The target is a DNA-deoxyinosine glycosylase from Pseudomonadota: MKQIASFPAEALPDAKILILGSIPGKASLSAHQYYAHPRNHFWPIMSELLAIDPTSPYSAKILSLKLAGIALWDVVKSCHRHNSSLDIDIDRNSIVANDFAGFFLSHPNITHLFFNGLTAEKTFEKYVKPDIFAGKLIYRRLPSTSPAHAAMTFQQKLESWRILMQSLAKE

The starting design is a 69-residue minibinder: MDKERIRELREEIREILEELGEEEMAKIYERVFKALLTSKDPERLAVAESQVRKLERRLEEYRREKRRR

This is the structural model for those sequences.
Amino acid sequence: MKQIASFPAEALPDAKILILGSIPGKASLSAHQYYAHPRNHFWPIMSELLAIDPTSPYSAKILSLKLAGIALWDVVKSCHRHNSSLDIDIDRNSIVANDFAGFFLSHPNITHLFFNGLTAEKTFEKYVKPDIFAGKLIYRRLPSTSPAHAAMTFQQKLESWRILMQSLAKE
Amino acid sequence: MDKERIRELREEIREILEELGEEEMAKIYERVFKALLTSKDPERLAVAESQVRKLERRLEEYRREKRRR
């Protein structure tokens, strides 16, 4: 059994939305970067929506997201993995969720939580008790950017993800 | 500090986004520019200015492509 820890949130105090995954994939853990798998659509989608230069270094891409009002995080703070030779094979009894109550207190301008895929949404519902935030946050699920989500084309995913621009553009 | 340059980039980017019809992106970047103009962190300002200059160049490319159509 190997313990894995997810990344700290990437957020400025005045963030307006949170994009939430379930847990970093193996490529992301190895690179120590959000959505690092070469076939993950996340960064290409952000580049199209926000006109971010895709050739920029990772730290500059993160800063561009944060300046636009986007926070990044995952549901899972830590867990144990059974088999390191495959995609993440998680011991679900070992999951420790991040402290979302503390996070939303320190980021009071967040109005929307966008789940990157169904697994992120279900993990959040199971481990975080979203009723605590009822009436303050709007939840929306977006199609996973993971390369495992092959049922949708890049353009279909991009059009689904475009909805976050409305939430970012609100005063 | 190069806040005059940030104000110039703000106007250039606003004009491009208006021509492209990108109302949501225009609102987002207006907020970004307001935050940069009030920032006291010079290191973060220098990195953000560099990213905003790259943004302006990408938006110019999109505008030129749209004008050819």
């Amino acid at each position: 059994m190997k313990q894995i820890a997810s990344f700290p949130a990437e957020a400025l105090p005045d963030a307006k939305i949170l994009i939430l995954g379930s847990i970093p994939g193996k490529a992301s853990l190895s690179a120590h970067q959000y959505y690092a798998h070469p076939r993950n659509h996340f960064w290409p989608i952000m580049s199209e929506l926000l006109a971010i230069d895709p050739t920029s270094p990772y730290s500059a891409k993160i800063l561009s997201l944060k300046l636009a009002g986007i926070a990044l995080w995952d549901v899972v703070k830590s867990c144990h993995r059974h088999n390191s030779s495959l995609d993440i094979d998680i011991d679900r009894n070992s999951i420790v969720a991040n402290d979302f109550a503390g996070f939303f207190l320190s980021h009071p301008n967040i109005t929307h939580l966008f789940f990157n895929g169904l697994t992120a949404e279900k993990t959040f519902e199971k481990y975080v008790k979203p009723d605590i935030f009822a009436g303050k946050l709007i939840y929306r699920r977006l199609p996973s950017t993971s390369p495992a989500h092959a049922a949708m084309t890049f353009q279909q995913k991009l059009e689904s993800w475009r909805i976050l621009m409305q939430s970012l553009a609100k005063e | 500090m190069d806040k005059e340059r940030i104000r110039e980039l703000r106007e250039e980017i606003r004009e491009i986004l208006e021509e492209l019809g990108e109302e949501e992106m225009a609102k987002i970047y207006e907020r970004v520019f307001k935050a940069l103009l009030t920032s006291k962190d010079p290191e973060r300002l220098a990195v953000a200015e560099s990213q905003v200059r790259k943004l302006e160049r990408r938006l110019e490319e999109y505008r030129r492509e749209k004008r050819r159509r």

The site consists mostly of helical stretches of the target. The binder's second helix lies against target M165, Q166, L168 and A169, and reaches L50, L67 and A68. Its third helix covers target A51 through P54, along with A60 and L63.

All structures and effects on binding here come from computation, not experiment. Each variant carries one mutation in the incumbent, the best design so far, and that mutation is kept only if the variant takes over.

## Variant 1: L55W

Binder L55, in the third helix, rests on target A51. Our calculations indicate that L55W disfavors complex formation, so the starting design remains the incumbent.

Tryptophan still meets A51, but the surrounding contacts rearrange. Binder E43, R44 and V47 gain contacts, while binder Q51, R58 and L59 lose theirs with target A60, D53 and A51, respectively. The bulky ring may change how the helix sits.

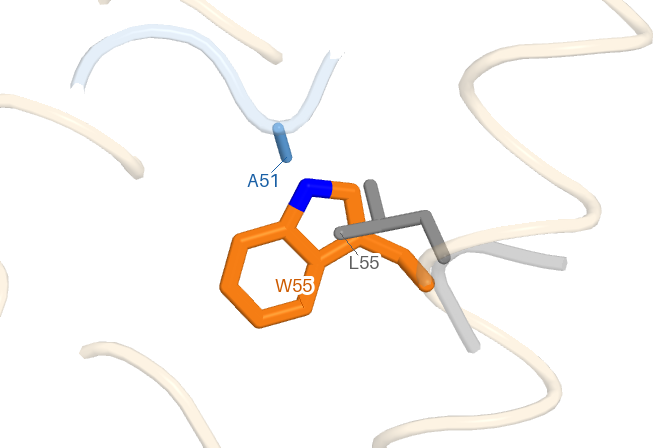
L55W near target A51, with the old binder overlaid on the new pose; the old side chain is gray, the new one orange and target residues blue. Dashes in these pictures mark polar contacts in a single prediction; some don't hold up in repeat predictions, and the text doesn't count them.

## Variant 2: A35L

Binder A35, in the second helix, has no consistent contact with the target. With A35L, the binder is predicted to hold more tightly, and this variant becomes the incumbent.

Leucine reaches target L67, and the pose shifts. Binder E43 gains target L63 and binder V47 gains target A60 and S64, while binder Q51, R58 and L59 each give up a contact. Variant 1 shows much the same exchange, so the new hydrophobic pairing with L67 is the likelier source of the gain.

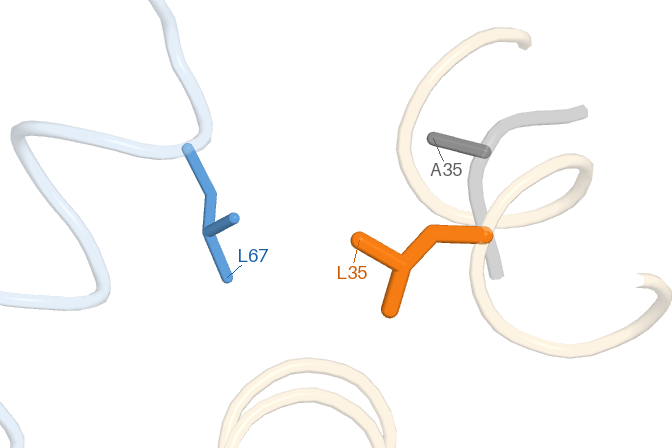
A35L near target L67, with the old binder overlaid on the new pose.

## Variant 3: Y29D

Binder Y29, in the second helix, hydrogen-bonds to the backbone of target L50. Y29D is classed as strongly affinity-reducing in the prediction.

The complex can no longer be modelled with confidence. Aspartate is much shorter than tyrosine and cannot donate a hydrogen bond when ionized, so it probably loses the backbone link while bringing charge to a nonpolar area.

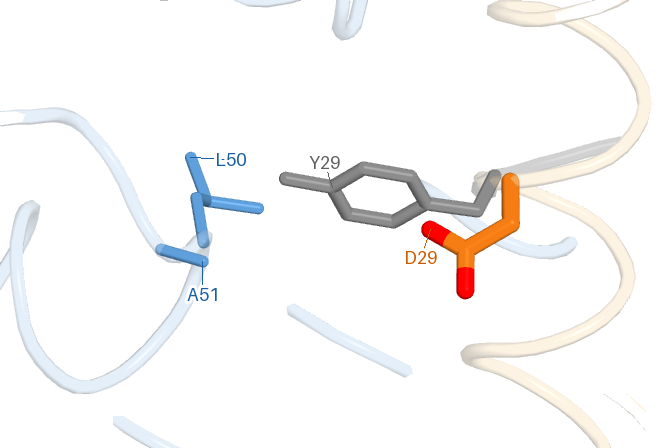
Y29D near target L50 and A51, with the variant overlaid on the incumbent's pose.

## Variant 4: R58M

Binder R58, in the third helix, hydrogen-bonds to the backbone of target S47 and E48 and lies against target E48 and A51. We calculate that R58M strongly disfavors the complex.

No reliable pose emerges. Methionine is long and flexible, but lacks the charge and hydrogen-bond donors that presumably secure arginine here.

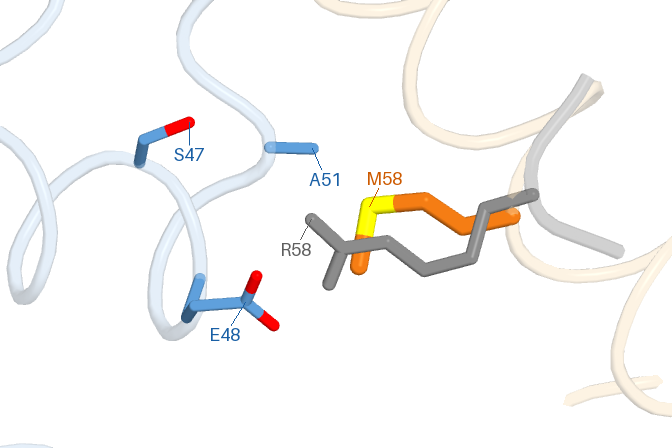
R58M with target S47, E48 and A51.

## Variant 5: R31Y

Binder R31, in the second helix, hydrogen-bonds to the backbone of target A68 and L168, and touches target K16 despite their like charges. The R31Y binder is expected to be far looser than the incumbent.

Its placement is uncertain. Tyrosine removes the possible repulsion, but one hydroxyl seems a poor substitute for a guanidinium group that can serve several carbonyls at once.

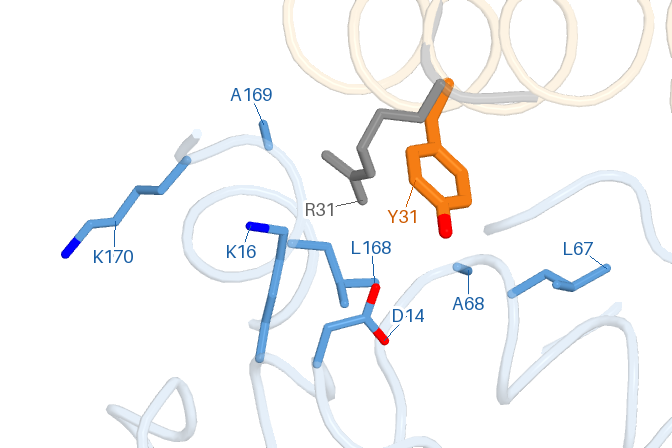
R31Y near target K16, A68, L168 and their neighbors, with the variant overlaid on the incumbent's pose.

## Variant 6: Y29R

Y29R puts a long, positive side chain in place of the binder tyrosine that bonds to the target L50 backbone. The mutation is classed as a large loss of predicted affinity.

Arginine finds no lasting target contact, although it has both reach and donors. Taken with Y29D, this suggests that the position needs tyrosine's rigid, uncharged ring to place its hydroxyl.

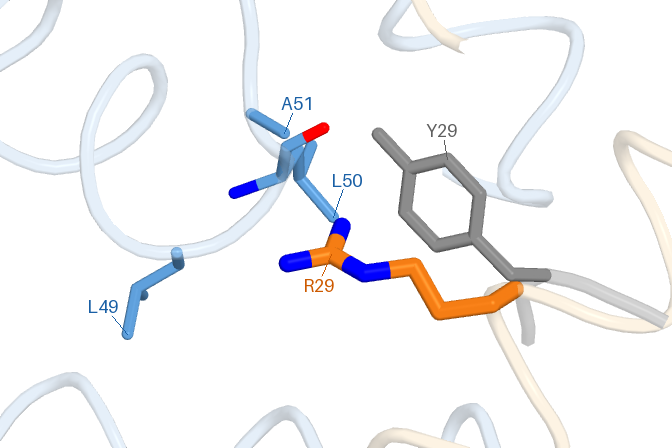
Y29R with target L49, L50 and A51.

## Variant 7: R31K

R31K keeps the positive charge of the binder residue that bridges the backbones of target A68 and L168. Our calculations indicate that it weighs heavily against complex formation.

The model settles on no trustworthy pose. Since neither lysine nor tyrosine can stand in, the likely requirement is arginine's reach and flat array of donors. Charge alone appears insufficient.

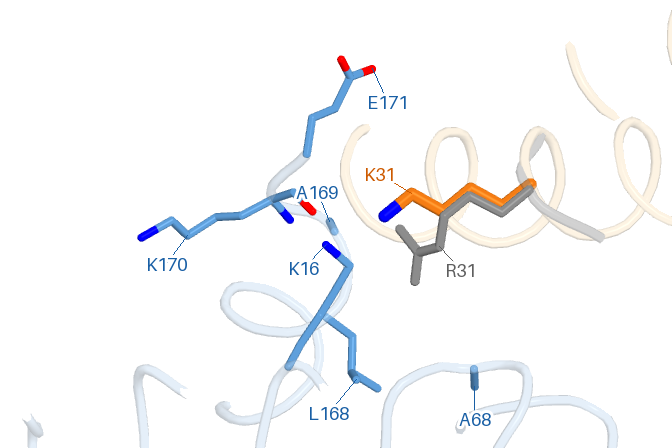
R31K near target K16, A68 and L168 through E171, with the variant overlaid on the incumbent's pose.

## Variant 8: L55F

L55F places a phenyl ring where binder leucine meets target A51. This binder is predicted to be much looser than the incumbent.

The docking becomes unreliable. Both aromatics tried here fare worse than leucine, which suggests limited room for a ring. The contacts do not explain why the smaller ring costs more, and the two were tested in different incumbents.

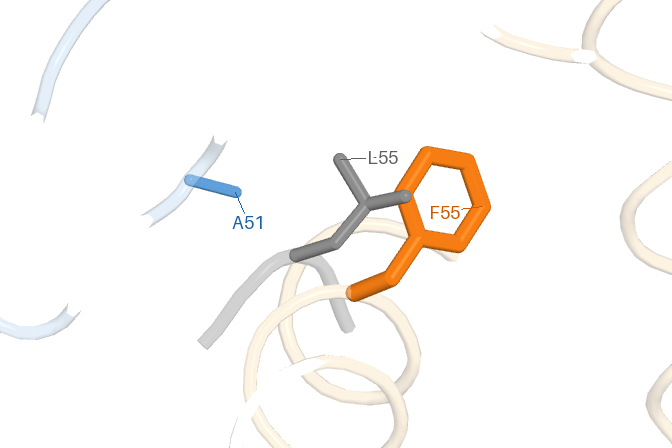
L55F with target A51.

## Variant 9: E43R

Binder E43, in the third helix, lies against target L63. The prediction classes the charge reversal E43R as severely affinity-reducing.

No dependable pose results. Glutamate has no salt bridge to the target to lose, so its one modest contact hardly accounts for so large an effect.

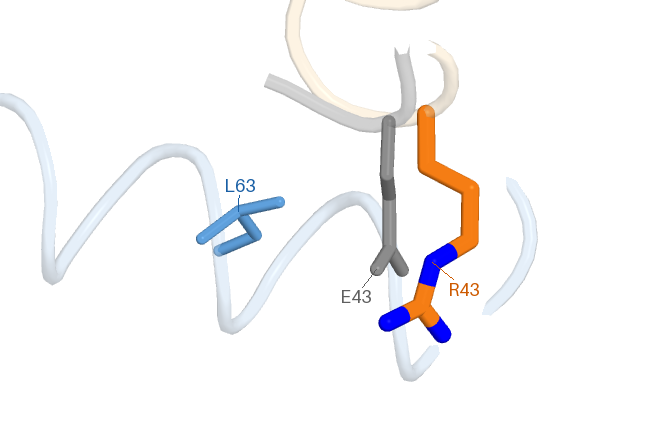
E43R near target L63, with the variant overlaid on the incumbent's pose.

## Variant 10: E43H

E43H sets a mostly neutral ring at the same binder position beside target L63. By our calculations, it strongly disfavors association.

Again the binder cannot be placed with confidence. Both replacements remove a negative charge and add bulk, and either change might disturb the helix or its fit, but the cause remains open.

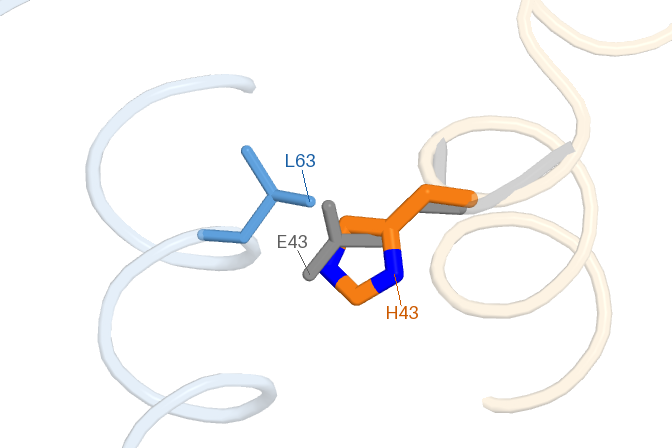
E43H near target L63, with the variant overlaid on the incumbent's pose.

## Variant 11: K54Y

Binder K54, in the third helix, lies across target A51, D53 and P54. The K54Y binder is predicted to be tighter, and it becomes the incumbent, carrying A35L with it.

Tyrosine keeps all three contacts and adds target I52, while binder M25 loses touch with target M165. A broad ring probably covers this loop better than a flexible lysine, and aromatic rings often pack well against proline.

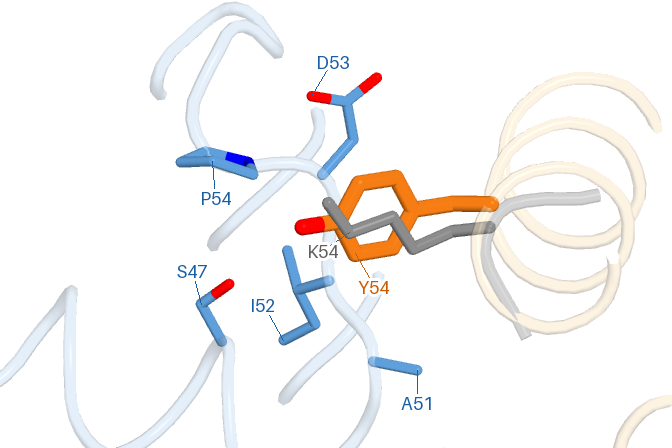
K54Y with target S47, A51, I52, D53 and P54.

## Variant 12: E24N

Binder E24, in the second helix, sits against target M165, Q166 and A169. E24N is classed as affinity-neutral in the model, so the incumbent stays.

Asparagine touches the same three residues. The negative charge seems to contribute little here.

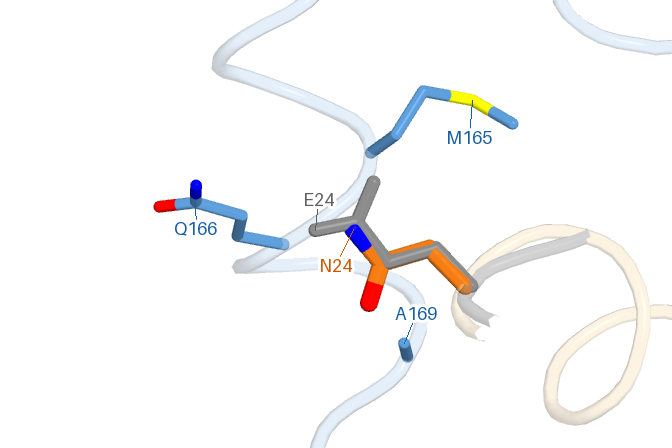
E24N with target M165, Q166 and A169.

## Variant 13: E24D

E24D shortens the binder side chain facing target M165, Q166 and A169 while keeping its charge. Our calculations find it about neutral toward complex formation, and it is not adopted.

The contacts persist. As with asparagine, the packing may come mainly from atoms near the binder backbone.

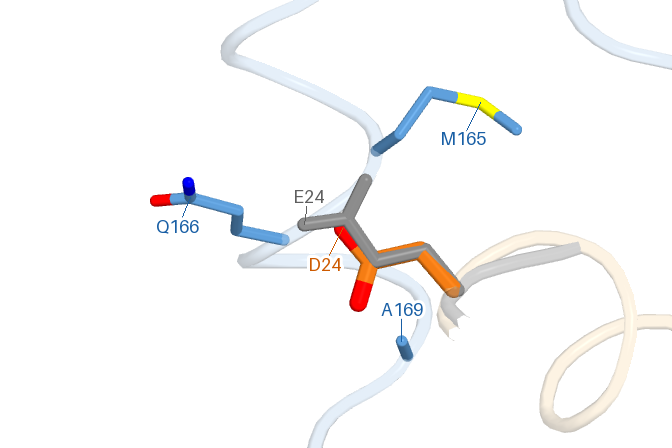
E24D with target M165, Q166 and A169.

## Variant 14: R58L

In this incumbent, binder R58 forms a salt bridge with target E48, bonds to the backbone of target S47 and E48, and touches target A51. The R58L binder is expected to be looser.

Leucine retains only the A51 contact. Binder I28 also loses target A169, and binder Q51 loses its bond to the target L50 backbone. Together with R58M, this suggests that nonpolar packing cannot replace arginine's polar interactions.

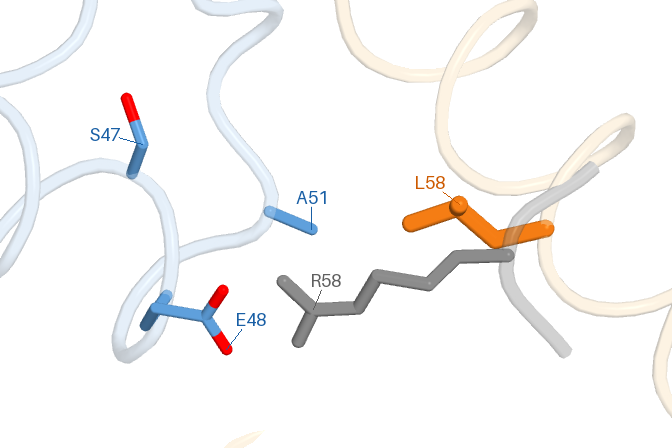
R58L with target S47, E48 and A51.

## Variant 15: V47A

Binder V47, in the third helix, fits against target A60, L63 and S64. The prediction classes V47A as affinity-reducing.

Alanine reaches only L63, and binder M25, E43 and R58 each lose a packing contact. Binder Y29 gains target A51 and binder S50 bonds to target S56, but these apparently do not make up for the surface that valine's two methyl groups covered.

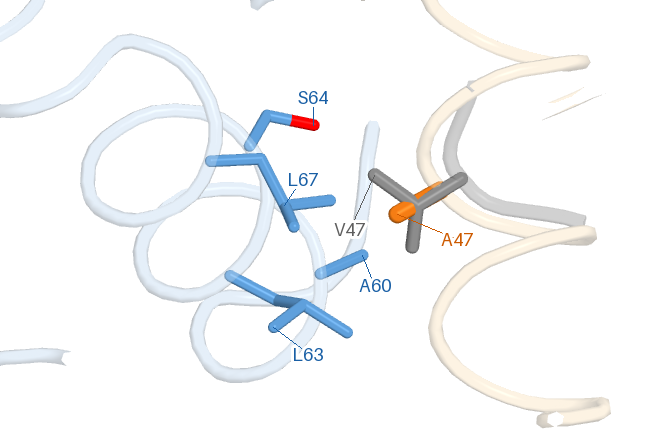
V47A with target A60, L63, S64 and L67.

## Variant 16: M25K

Binder M25, in the second helix, touches target L50. Our calculations indicate that M25K favors complex formation, and it joins A35L and K54Y in a new incumbent.

Lysine forms a salt bridge with target E48. It also approaches the like-charged target R162, which now pairs with binder E22. Binder Y29 moves its hydrogen bond from the backbone of target L50 to that of L49, and binder R31 lets go of target K16 and A68. The two new salt bridges plausibly outweigh the repulsion and lost contacts.

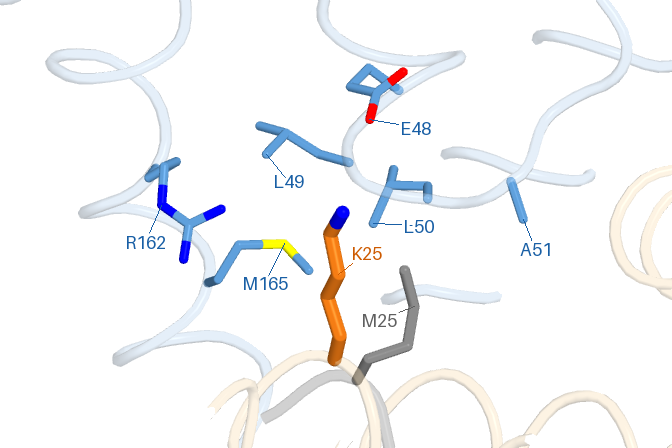
M25K with target E48, L49, L50, A51, R162 and M165.

## Variant 17: Q51L

Binder Q51, in the third helix, hydrogen-bonds to the backbone of target L50. With Q51L, the modelled binding is far weaker than the incumbent's.

Leucine packs against target A51, and binder K25 adds contacts with target E48 and L49. Leucine cannot supply glutamine's hydrogen bond, however, and a covered backbone group left without a partner may explain the cost.

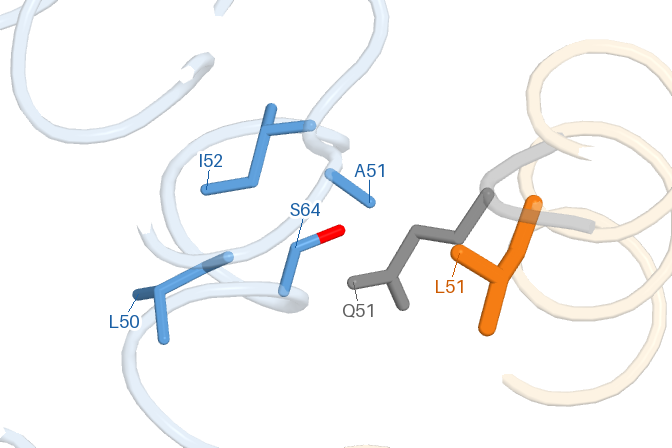
Q51L with target L50, A51, I52 and S64.

## Variant 18: E24D

E24D is now tested with K25 next door, while binder E24 still contacts target M165, Q166 and A169. Its predicted class is affinity-neutral, and the incumbent stands.

Aspartate preserves all three contacts, so the position seems just as tolerant beside the new lysine.

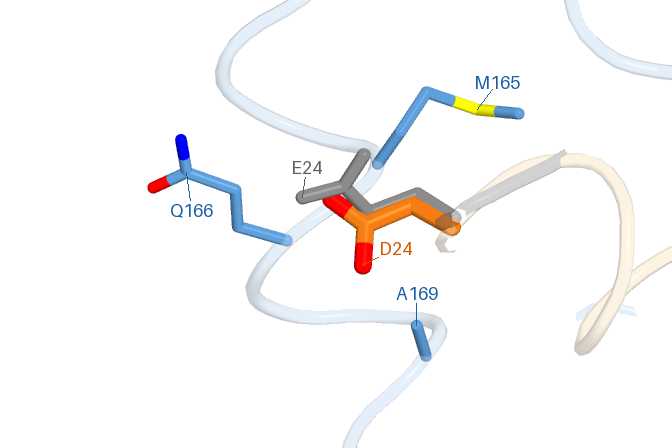
E24D in the M25K background, with target M165, Q166 and A169.

## The resulting design

The best design is variant 16, which combines A35L, K54Y and M25K and is predicted to bind far better than the start, with a confidently modelled interface: MDKERIRELREEIREILEELGEEEKAKIYERVFKLLLTSKDPERLAVAESQVRYLERRLEEYRREKRRR

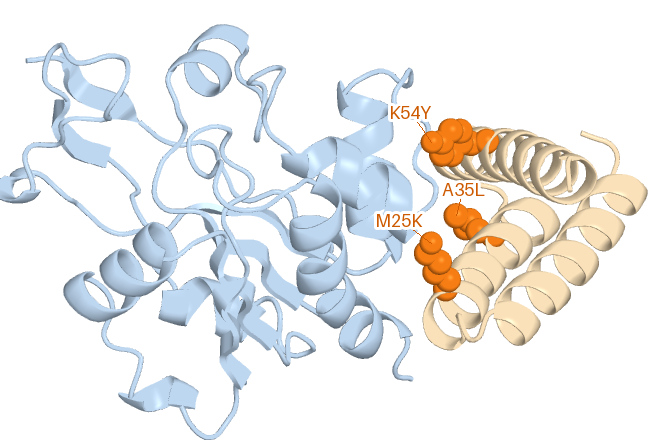
The whole final complex, with the target pale blue, the binder pale orange and the side chains that differ from the start as orange spheres.

## What this target wants

The predictions favor a binder that hydrogen-bonds to the target's backbone. In the final model, binder Y29 bonds to target E48 and L49, binder Q51 to target L50, and binder R31 to target L168 through K170, with an added salt bridge to target E171. Every replacement tried at these positions carries a large predicted cost.

Around target E48, positive side chains are favored: arginine at binder position 58 and lysine at 25. Binder E22 and R57 add salt bridges to target R162 and D53.

For packing, the predictions favor tyrosine at binder position 54 over the target's I52 to P54 loop, valine at 47 against target A60 and L63, and leucine at 55 against target A51. Binder I28 covers target M165, L168 and A169, though it is never varied. Leucine at 35 helps when introduced, but its contact with target L67 is not a steady feature of the final model.

Binder position 24 accepts glutamate, aspartate or asparagine, whereas 43 prefers glutamate for unclear reasons. The predictions argue against aromatic rings at 55, trimming 47 to alanine, charged residues at 29, lysine or tyrosine at 31, and nonpolar replacements for the hydrogen-bond donors at 51 and 58.